# Shaping a minibinder against a HicA family toxin

A histidine sat in a target loop, just after a lysine, a glycine and a serine, offering a ring that could both pack against a partner and hydrogen-bond to it. The target was a HicA family toxin of a type II toxin-antitoxin system from Candidatus Puniceispirillum marinum, and the binder was a helical protein of 94 residues. All structures and binding effects described here were computed, and none was measured.

Target sequence: MPARELFRMASSKRTLKVREVIAALEKHGFTQEPAKGSHRKFKKAGHPGHVIVSGKSGSDVIQQTLKSMIAQSGLPDACLYGECDC

Starting binder: SHEFIVEIFKEYLASGGEDEELEDILLEFFIKQVGDNPNALAAVENILFDDDRSEEEFIELGRRAVAMIAENDPELARVFREIVRLKLEYMRQQ

Co-folded model of the target and the binder:
């Protein structure tokens, strides 16, 4: 396996910041909507439901929360890691 | 028992959904209980924190969330059904 691919695989398991998830959602057509409290809500036209994003922009996203946001978004997980070719 | 989380949710709703400490407690509880099932956690988060659904959509999401939880934890499913009921009453009063 080429060294570049091994580096990318290791990077795909890195801990993301909330701001990185937000940027990935916005890149893929989600826009922030009003919410109460400390969480953010993101909506994409034609996509059912919202992506709920909790935590401050500089906070780490734990794995369970990241998997939930991936499920809510319907995006491949690579897209939240900045590795999506779509 | 998990029934204390119902009382936390009642206080959260009484705050108008604006109490950040109660948000954190609710989220941390459900991450611990269902976080290994991303679809269940996603449905729970939307039930707890998304007020923008139609009543019909909310009821269906609640039904699906309860069913997913019940596959592995019927007692938590009963508790969460009460949370869905409370949230529905709250939304109807808005």

The binder's second helix met that loop, target Lys36 to His39, and reached target Ile62 and Gln64. Its third helix lay against the target helix carrying Gln64, Ser68 and Gln72, and the following binder loop approached target Lys41 and His50. In each trial, a script made replacements in the best binder so far, called the parent.

## Trial 1: arginine in place of Ile31, methionine in place of Asn46

After these replacements, the binder was predicted to hold the target far more loosely than the parent did, and it had no reliable placement. Ile31 had packed against target Ile62 and Gln64, while Asn46 had hydrogen-bonded to target Gln72. Arginine brought charge to a nonpolar contact and methionine lacked the bonding amide, so either could have been responsible.

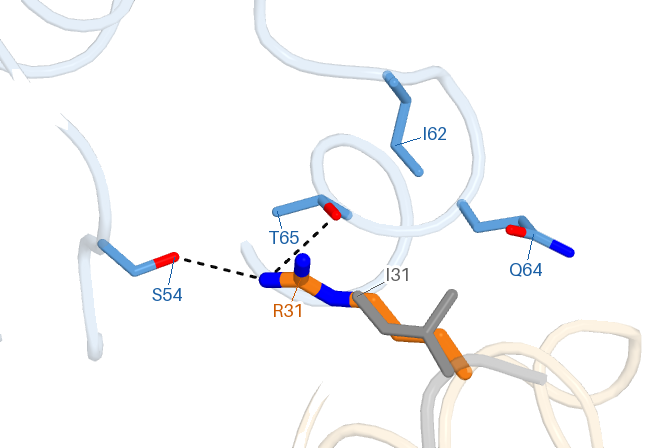
Arginine in place of Ile31 near target Ile62, Gln64 and Thr65, with the old side chain gray, the new one orange and target residues blue. Dashes in these pictures mark polar contacts in a single prediction; the description keeps to bonds found in a majority of the models.

## Trial 2: aspartate in place of Gly16, asparagine in place of Glu23, tyrosine in place of Pro38

This combination lowered predicted binding sharply and left the complex uncertain. Glu23 had hydrogen-bonded to target Ser38 and His39, which a shorter, neutral asparagine might struggle to do. However, Pro38 had rested on target Lys67 and Gly16 had grazed target Lys36, so the cause remained open.

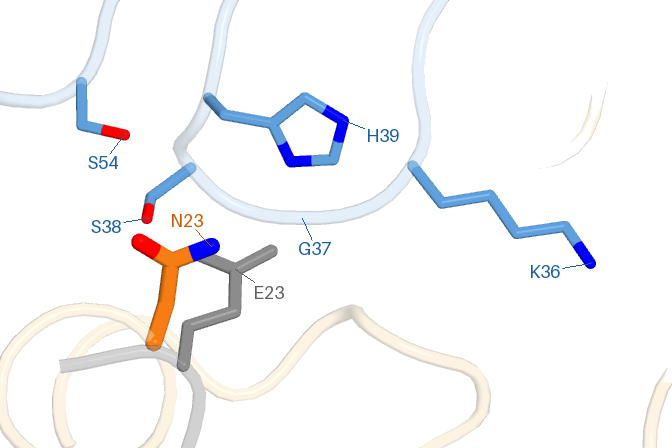
Asparagine in place of Glu23, near target Ser38 and His39.

## Trial 3: alanine in place of Ile31, glutamate in place of Met68

Relative to the parent, this pair made the modelled interaction much weaker, with no dependable docking. Alanine removed most of the side chain that had met target Ile62 and Gln64. Met68 had made no lasting target contact, although a charge there might have disturbed the binder's own fold.

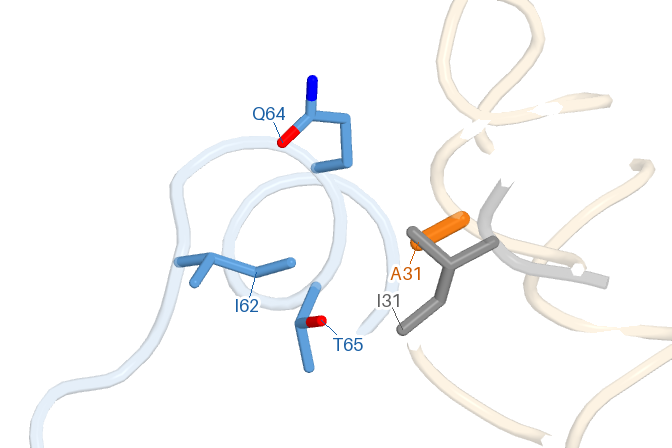
Alanine in place of Ile31, near target Ile62 and Gln64.

## Trial 4: aspartate in place of Glu18, alanine in place of Ile31, alanine in place of Tyr90

Computation placed this variant below the parent and could not position it reliably. Glu18 had leaned on target Lys36, which Tyr90 had only brushed. All three side chains became shorter, but the recurrence of Ala31 in a losing design suggested that this position needed bulk.

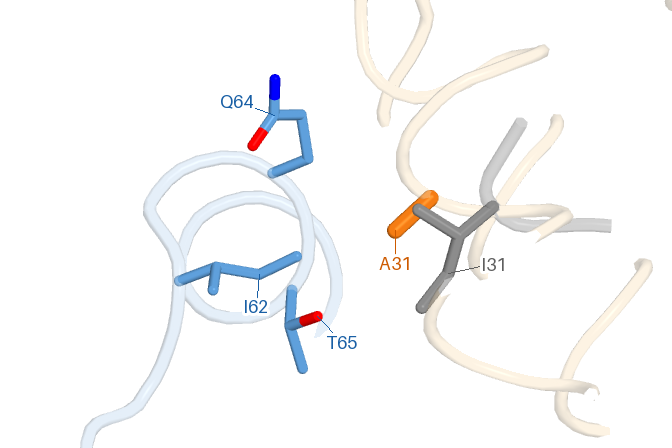
Alanine in place of Ile31, beside target Ile62, Gln64 and Thr65.

## Trial 5: glutamine in place of Glu18, alanine in place of Glu23, histidine in place of Leu27

With these replacements, the binder was predicted to grip the target more tightly than the parent did. Leu27 had scarcely reached target Ser54, whereas His27 packed against target His39 and hydrogen-bonded to it, something leucine's side chain cannot do. This plausibly outweighed the hydrogen bonds lost with Glu23. Gln18 stayed against target Lys36, Asn46 gained a hydrogen bond to the backbone of target His50, and Phe49 gained packing on target Ile52. This design became the parent.

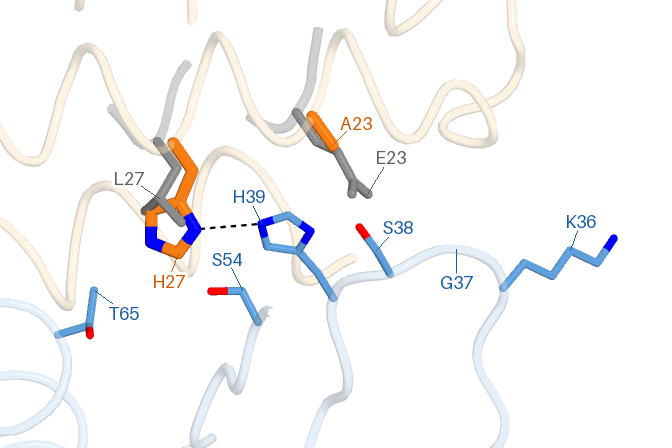
Alanine in place of Glu23 and histidine in place of Leu27, near target Ser38, His39 and Ser54.

## Trial 6: glutamate in place of Gln18, valine in place of Ile31, tryptophan in place of Leu41

Here computed binding fell steeply, and no trustworthy arrangement emerged. Glu18 merely restored the starting residue beside target Lys36. Valine shortened the side chain touching target Ile62, Gln64 and Thr65, while tryptophan may have been too large for Leu41's place against target Gln64 and Ser68.

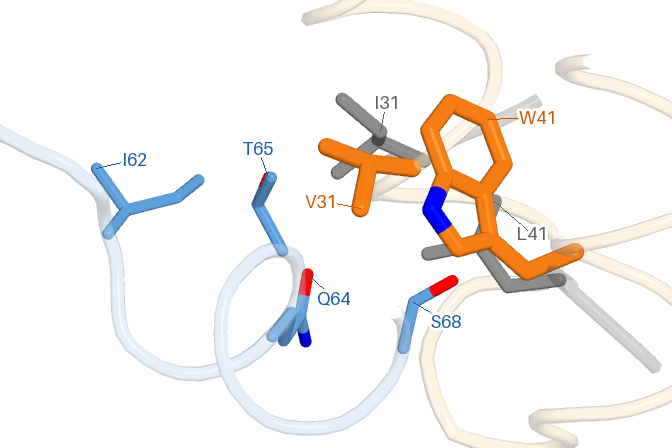
Valine in place of Ile31 and tryptophan in place of Leu41, near target Ile62, Gln64, Thr65 and Ser68.

## Trial 7: valine in place of Ile31, tyrosine in place of Arg53

The predicted interaction was weaker than the parent's. Val31 kept its contact with target Gln64 but lost target Ile62 and Thr65, whereas Tyr53 packed against target His50 as arginine had. The contacts therefore pointed toward valine, one carbon smaller than isoleucine, as the likelier cause.

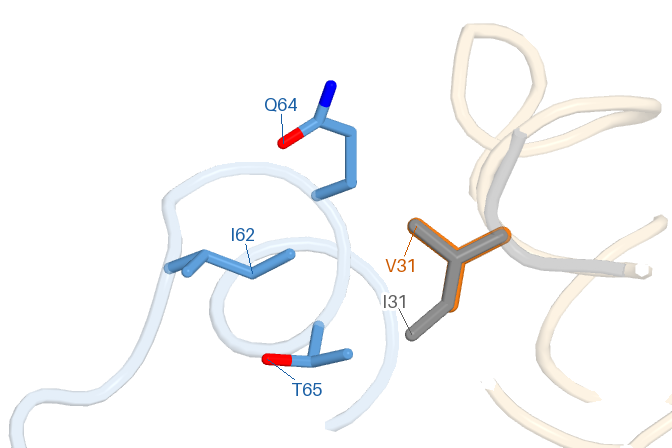
Valine in place of Ile31, near target Ile62, Gln64 and Thr65.

## Trial 8: glutamate in place of Ala23, tryptophan in place of Leu41

Modelling put this pair far below the parent, without a convincing complex. Glutamate had already fitted beside target Ser38 and His39 in the starting design. Suspicion thus fell again on tryptophan, whose double ring may have crowded target Gln64 and Ser68.

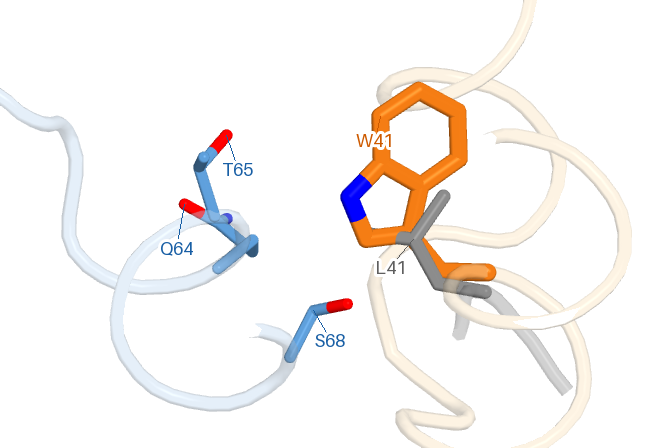
Tryptophan in place of Leu41, near target Gln64 and Ser68.

## Trial 9: glutamate in place of Gln18, methionine in place of Ala43

After these replacements, the binder was expected to hold on about as tightly as the parent. Glu18 touched target Lys36 more lightly than glutamine had, and position 43 made no persistent target contact with either side chain. Opposite charges in proximity evidently did not guarantee a gain, and the parent was retained.

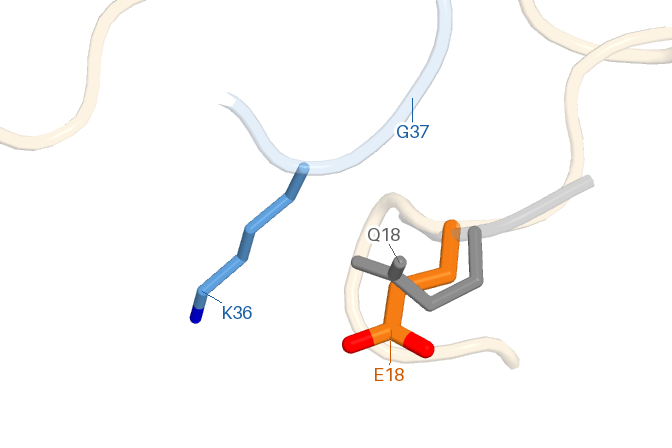
Glutamate in place of Gln18, near target Lys36.

## Trial 10: tyrosine in place of Leu41, glutamate in place of Asp52

These replacements greatly reduced predicted binding and left the binder's position unresolved. Tyrosine put another aromatic ring where leucine had met target Gln64 and Ser68. Asp52 had formed salt bridges with target Lys41 and Lys43 while lying near target Glu33, so extending its negative charge could also have done harm.

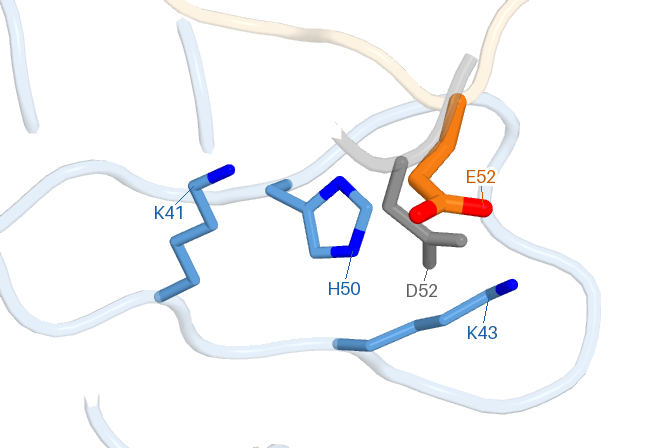
Glutamate in place of Asp52, near target Lys41, Lys43 and His50.

## Trial 11: aspartate in place of His2, leucine in place of Arg53, leucine in place of Phe80

Relative to the parent, this set weakened the computed interaction. Leu53 lost arginine's packing against target His50, although Ala42 gained contact with target Ser68. Positions 2 and 80 had no steady target contact before or after, but effects on the binder's fold could not be excluded.

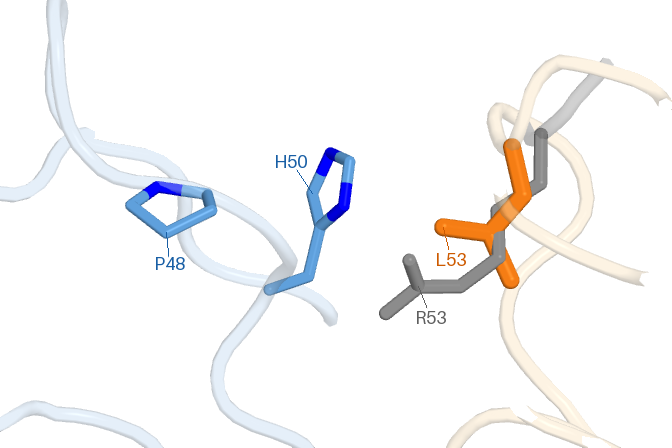
Leucine in place of Arg53, near target Pro48 and His50.

## Trial 12: tyrosine in place of Ala42, glutamate in place of Asp50

The prediction ranked this variant well below the parent and gave no credible binding mode. Ala42 had sat against target Gln72, perhaps too closely to admit a ring. Asp50 had packed against target Lys41 and His50 and hydrogen-bonded to the latter, a geometry that the longer glutamate might have spoiled.

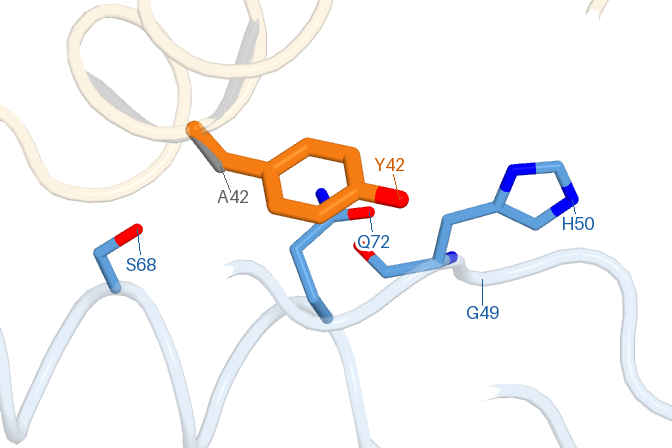
Tyrosine in place of Ala42, with the variant overlaid on the parent's pose, near target His50, Ser68 and Gln72.

## Trial 13: methionine in place of Gln18, isoleucine in place of Leu41, histidine in place of Ala42

This variant was predicted to hold the target much more loosely than the parent, and its placement was uncertain. Methionine removed the amide beside target Lys36, isoleucine moved the branch point of the side chain facing target Gln64 and Ser68, and histidine added bulk against target Gln72. A close fit between the helices would explain the loss, though no replacement was isolated.

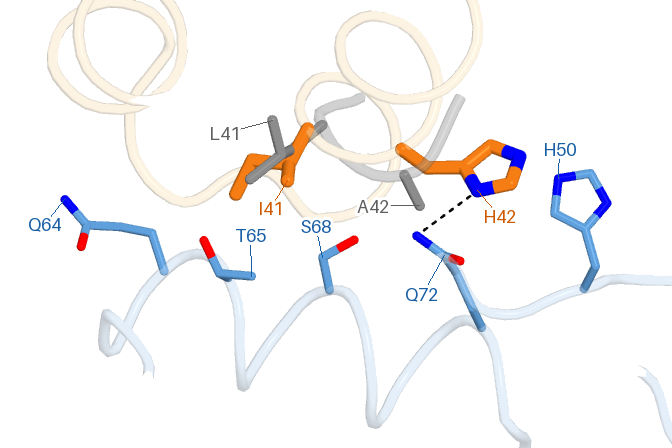
Isoleucine in place of Leu41 and histidine in place of Ala42, near target Gln64, Ser68 and Gln72.

## Trial 14: glutamate in place of Gln18, glutamate in place of Ala23

Here the pair raised predicted binding, and the design became the parent. Where alanine had made only glancing contact, Glu23 packed against target Gly37 and His39 and hydrogen-bonded to the Ser38 side chain and the backbone of Ser38 and His39. Glu18 remained against target Lys36, which gained a salt bridge with binder Asp51. Since Glu18 had brought no evident gain in trial 9, Glu23 was the likelier contributor.

This design differed from the start only by histidine in place of Leu27, which isolated that replacement as a predicted improvement.

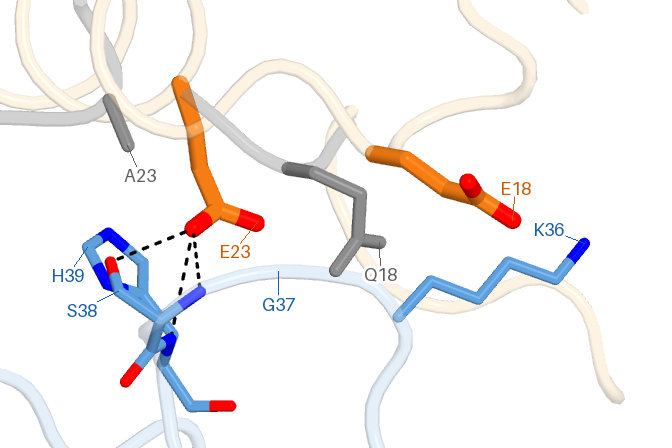
Glutamate in place of both Ala23 and Gln18, near target Lys36, Gly37, Ser38 and His39.

## Trial 15: serine in place of Asp19, tyrosine in place of Arg53

The modelled interaction was stronger than the parent's, and both replacements were carried forward. Arg53 had by now only skimmed target Pro48, Gly49 and His50, whereas Tyr53 packed on Gly49, whose lack of a side chain can suit a flat ring. Position 19 made no sustained target contact either way. The backbone of Ala42 gained a hydrogen bond to target Gln72, but Asn46 lost its own, and Asp52 lost its salt bridge with target Lys41. These exchanges did not clearly explain the gain, and Tyr53 had also appeared in the weaker design of trial 7.

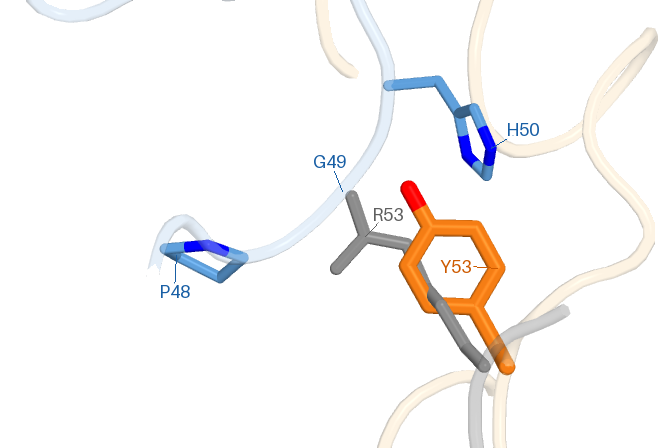
Tyrosine in place of Arg53, near target Pro48, Gly49 and His50.

## Trial 16: serine in place of Glu23, glutamine in place of Tyr90

Computation placed this pair below the parent. Ser23 still hydrogen-bonded to target Ser38 but lost glutamate's backbone bonds and packing, probably for lack of reach. Gln90 gave up a faint contact with target Lys36, and Glu20 left target Gly37. Elsewhere, Tyr53 shifted from target Gly49 to His50, Ile31 gained packing on target Gln64, and Asp50 formed a salt bridge with target Lys41, apparently without compensating.

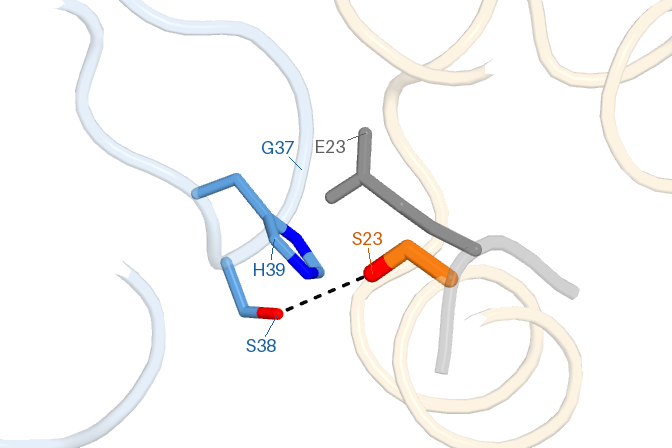
Serine in place of Glu23, near target Gly37, Ser38 and His39.

## Trial 17: arginine in place of Glu23, methionine in place of Glu45, tryptophan in place of Phe49

After these replacements, the predicted hold was far looser than the parent's, with no reliable complex. Arginine reversed the charge facing target Ser38 and His39, methionine removed the carboxylate bonded to target Ser68 and Gln72, and tryptophan enlarged the ring against target His39 and Ile52. Any of these could have disrupted the interface.

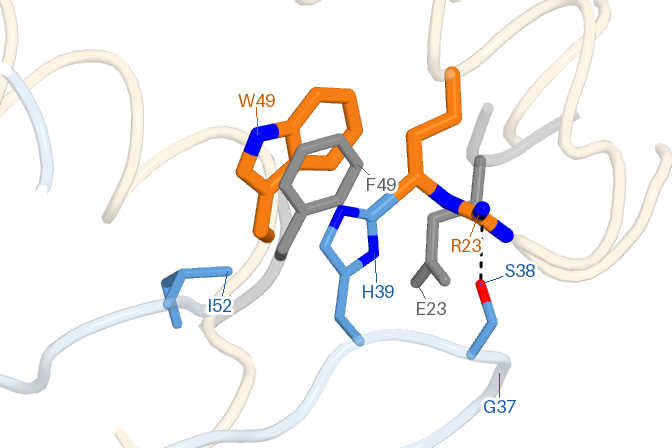
Arginine in place of Glu23 and tryptophan in place of Phe49, near target Ser38, His39 and Ile52.

## Trial 18: serine in place of Glu20, aspartate in place of Glu45

Here computed binding dropped sharply, and the docking was again uncertain. Glu20 had packed against target Gly37 and Ser38, while Glu45 had lain across target Ile52 to hydrogen-bond with Ser68 and Gln72. Aspartate preserved the charge, but both new side chains were shorter, suggesting that reach mattered at one or both positions.

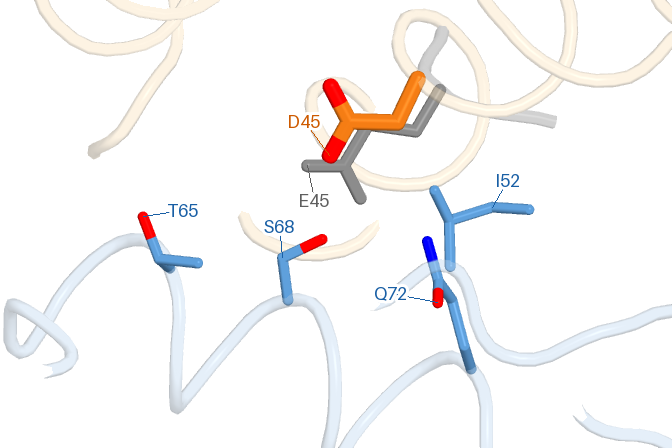
Aspartate in place of Glu45, near target Ile52, Ser68 and Gln72.

## The final design and what this target wants

The best design came from trial 15, with serine in place of Asp19, histidine in place of Leu27 and tyrosine in place of Arg53. It was predicted to bind far better than the start, through a confidently modelled interface.

Final binder: SHEFIVEIFKEYLASGGESEELEDILHEFFIKQVGDNPNALAAVENILFDDDYSEEEFIELGRRAVAMIAENDPELARVFREIVRLKLEYMRQQ

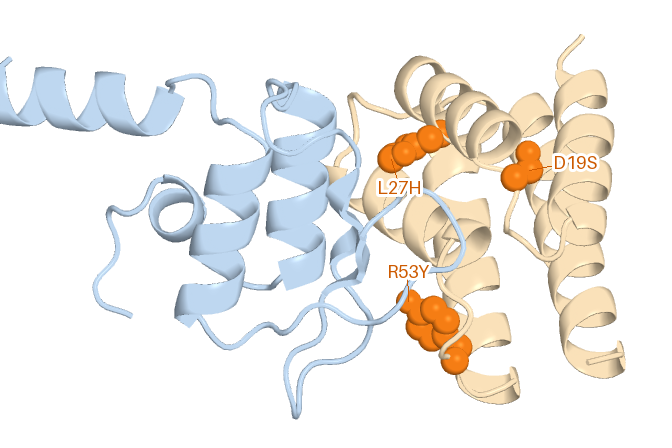
The final complex, with the target pale blue, the binder pale orange and side chains that differ from the start as orange spheres.

The predictions favored surrounding target His39 with a hydrogen-bonding histidine at binder position 27, a glutamate at 23 that reached the loop backbone, and phenylalanine at 49. Along the target helix, they favored isoleucine at 31, leucine at 41, a small alanine at 42, and a full-length glutamate at 45 for target Ser68 and Gln72. At the edges, the best model kept Asp50 against target His50, Asp51 paired with target Lys36, and Tyr53 against target Gly49.

The predictions disfavored designs with smaller or charged residues at 31, rings at 41 or 42, or a shortened or uncharged side chain at 45. Because replacements came in groups, those warnings remained inferences, and the clearest evidence was for His27.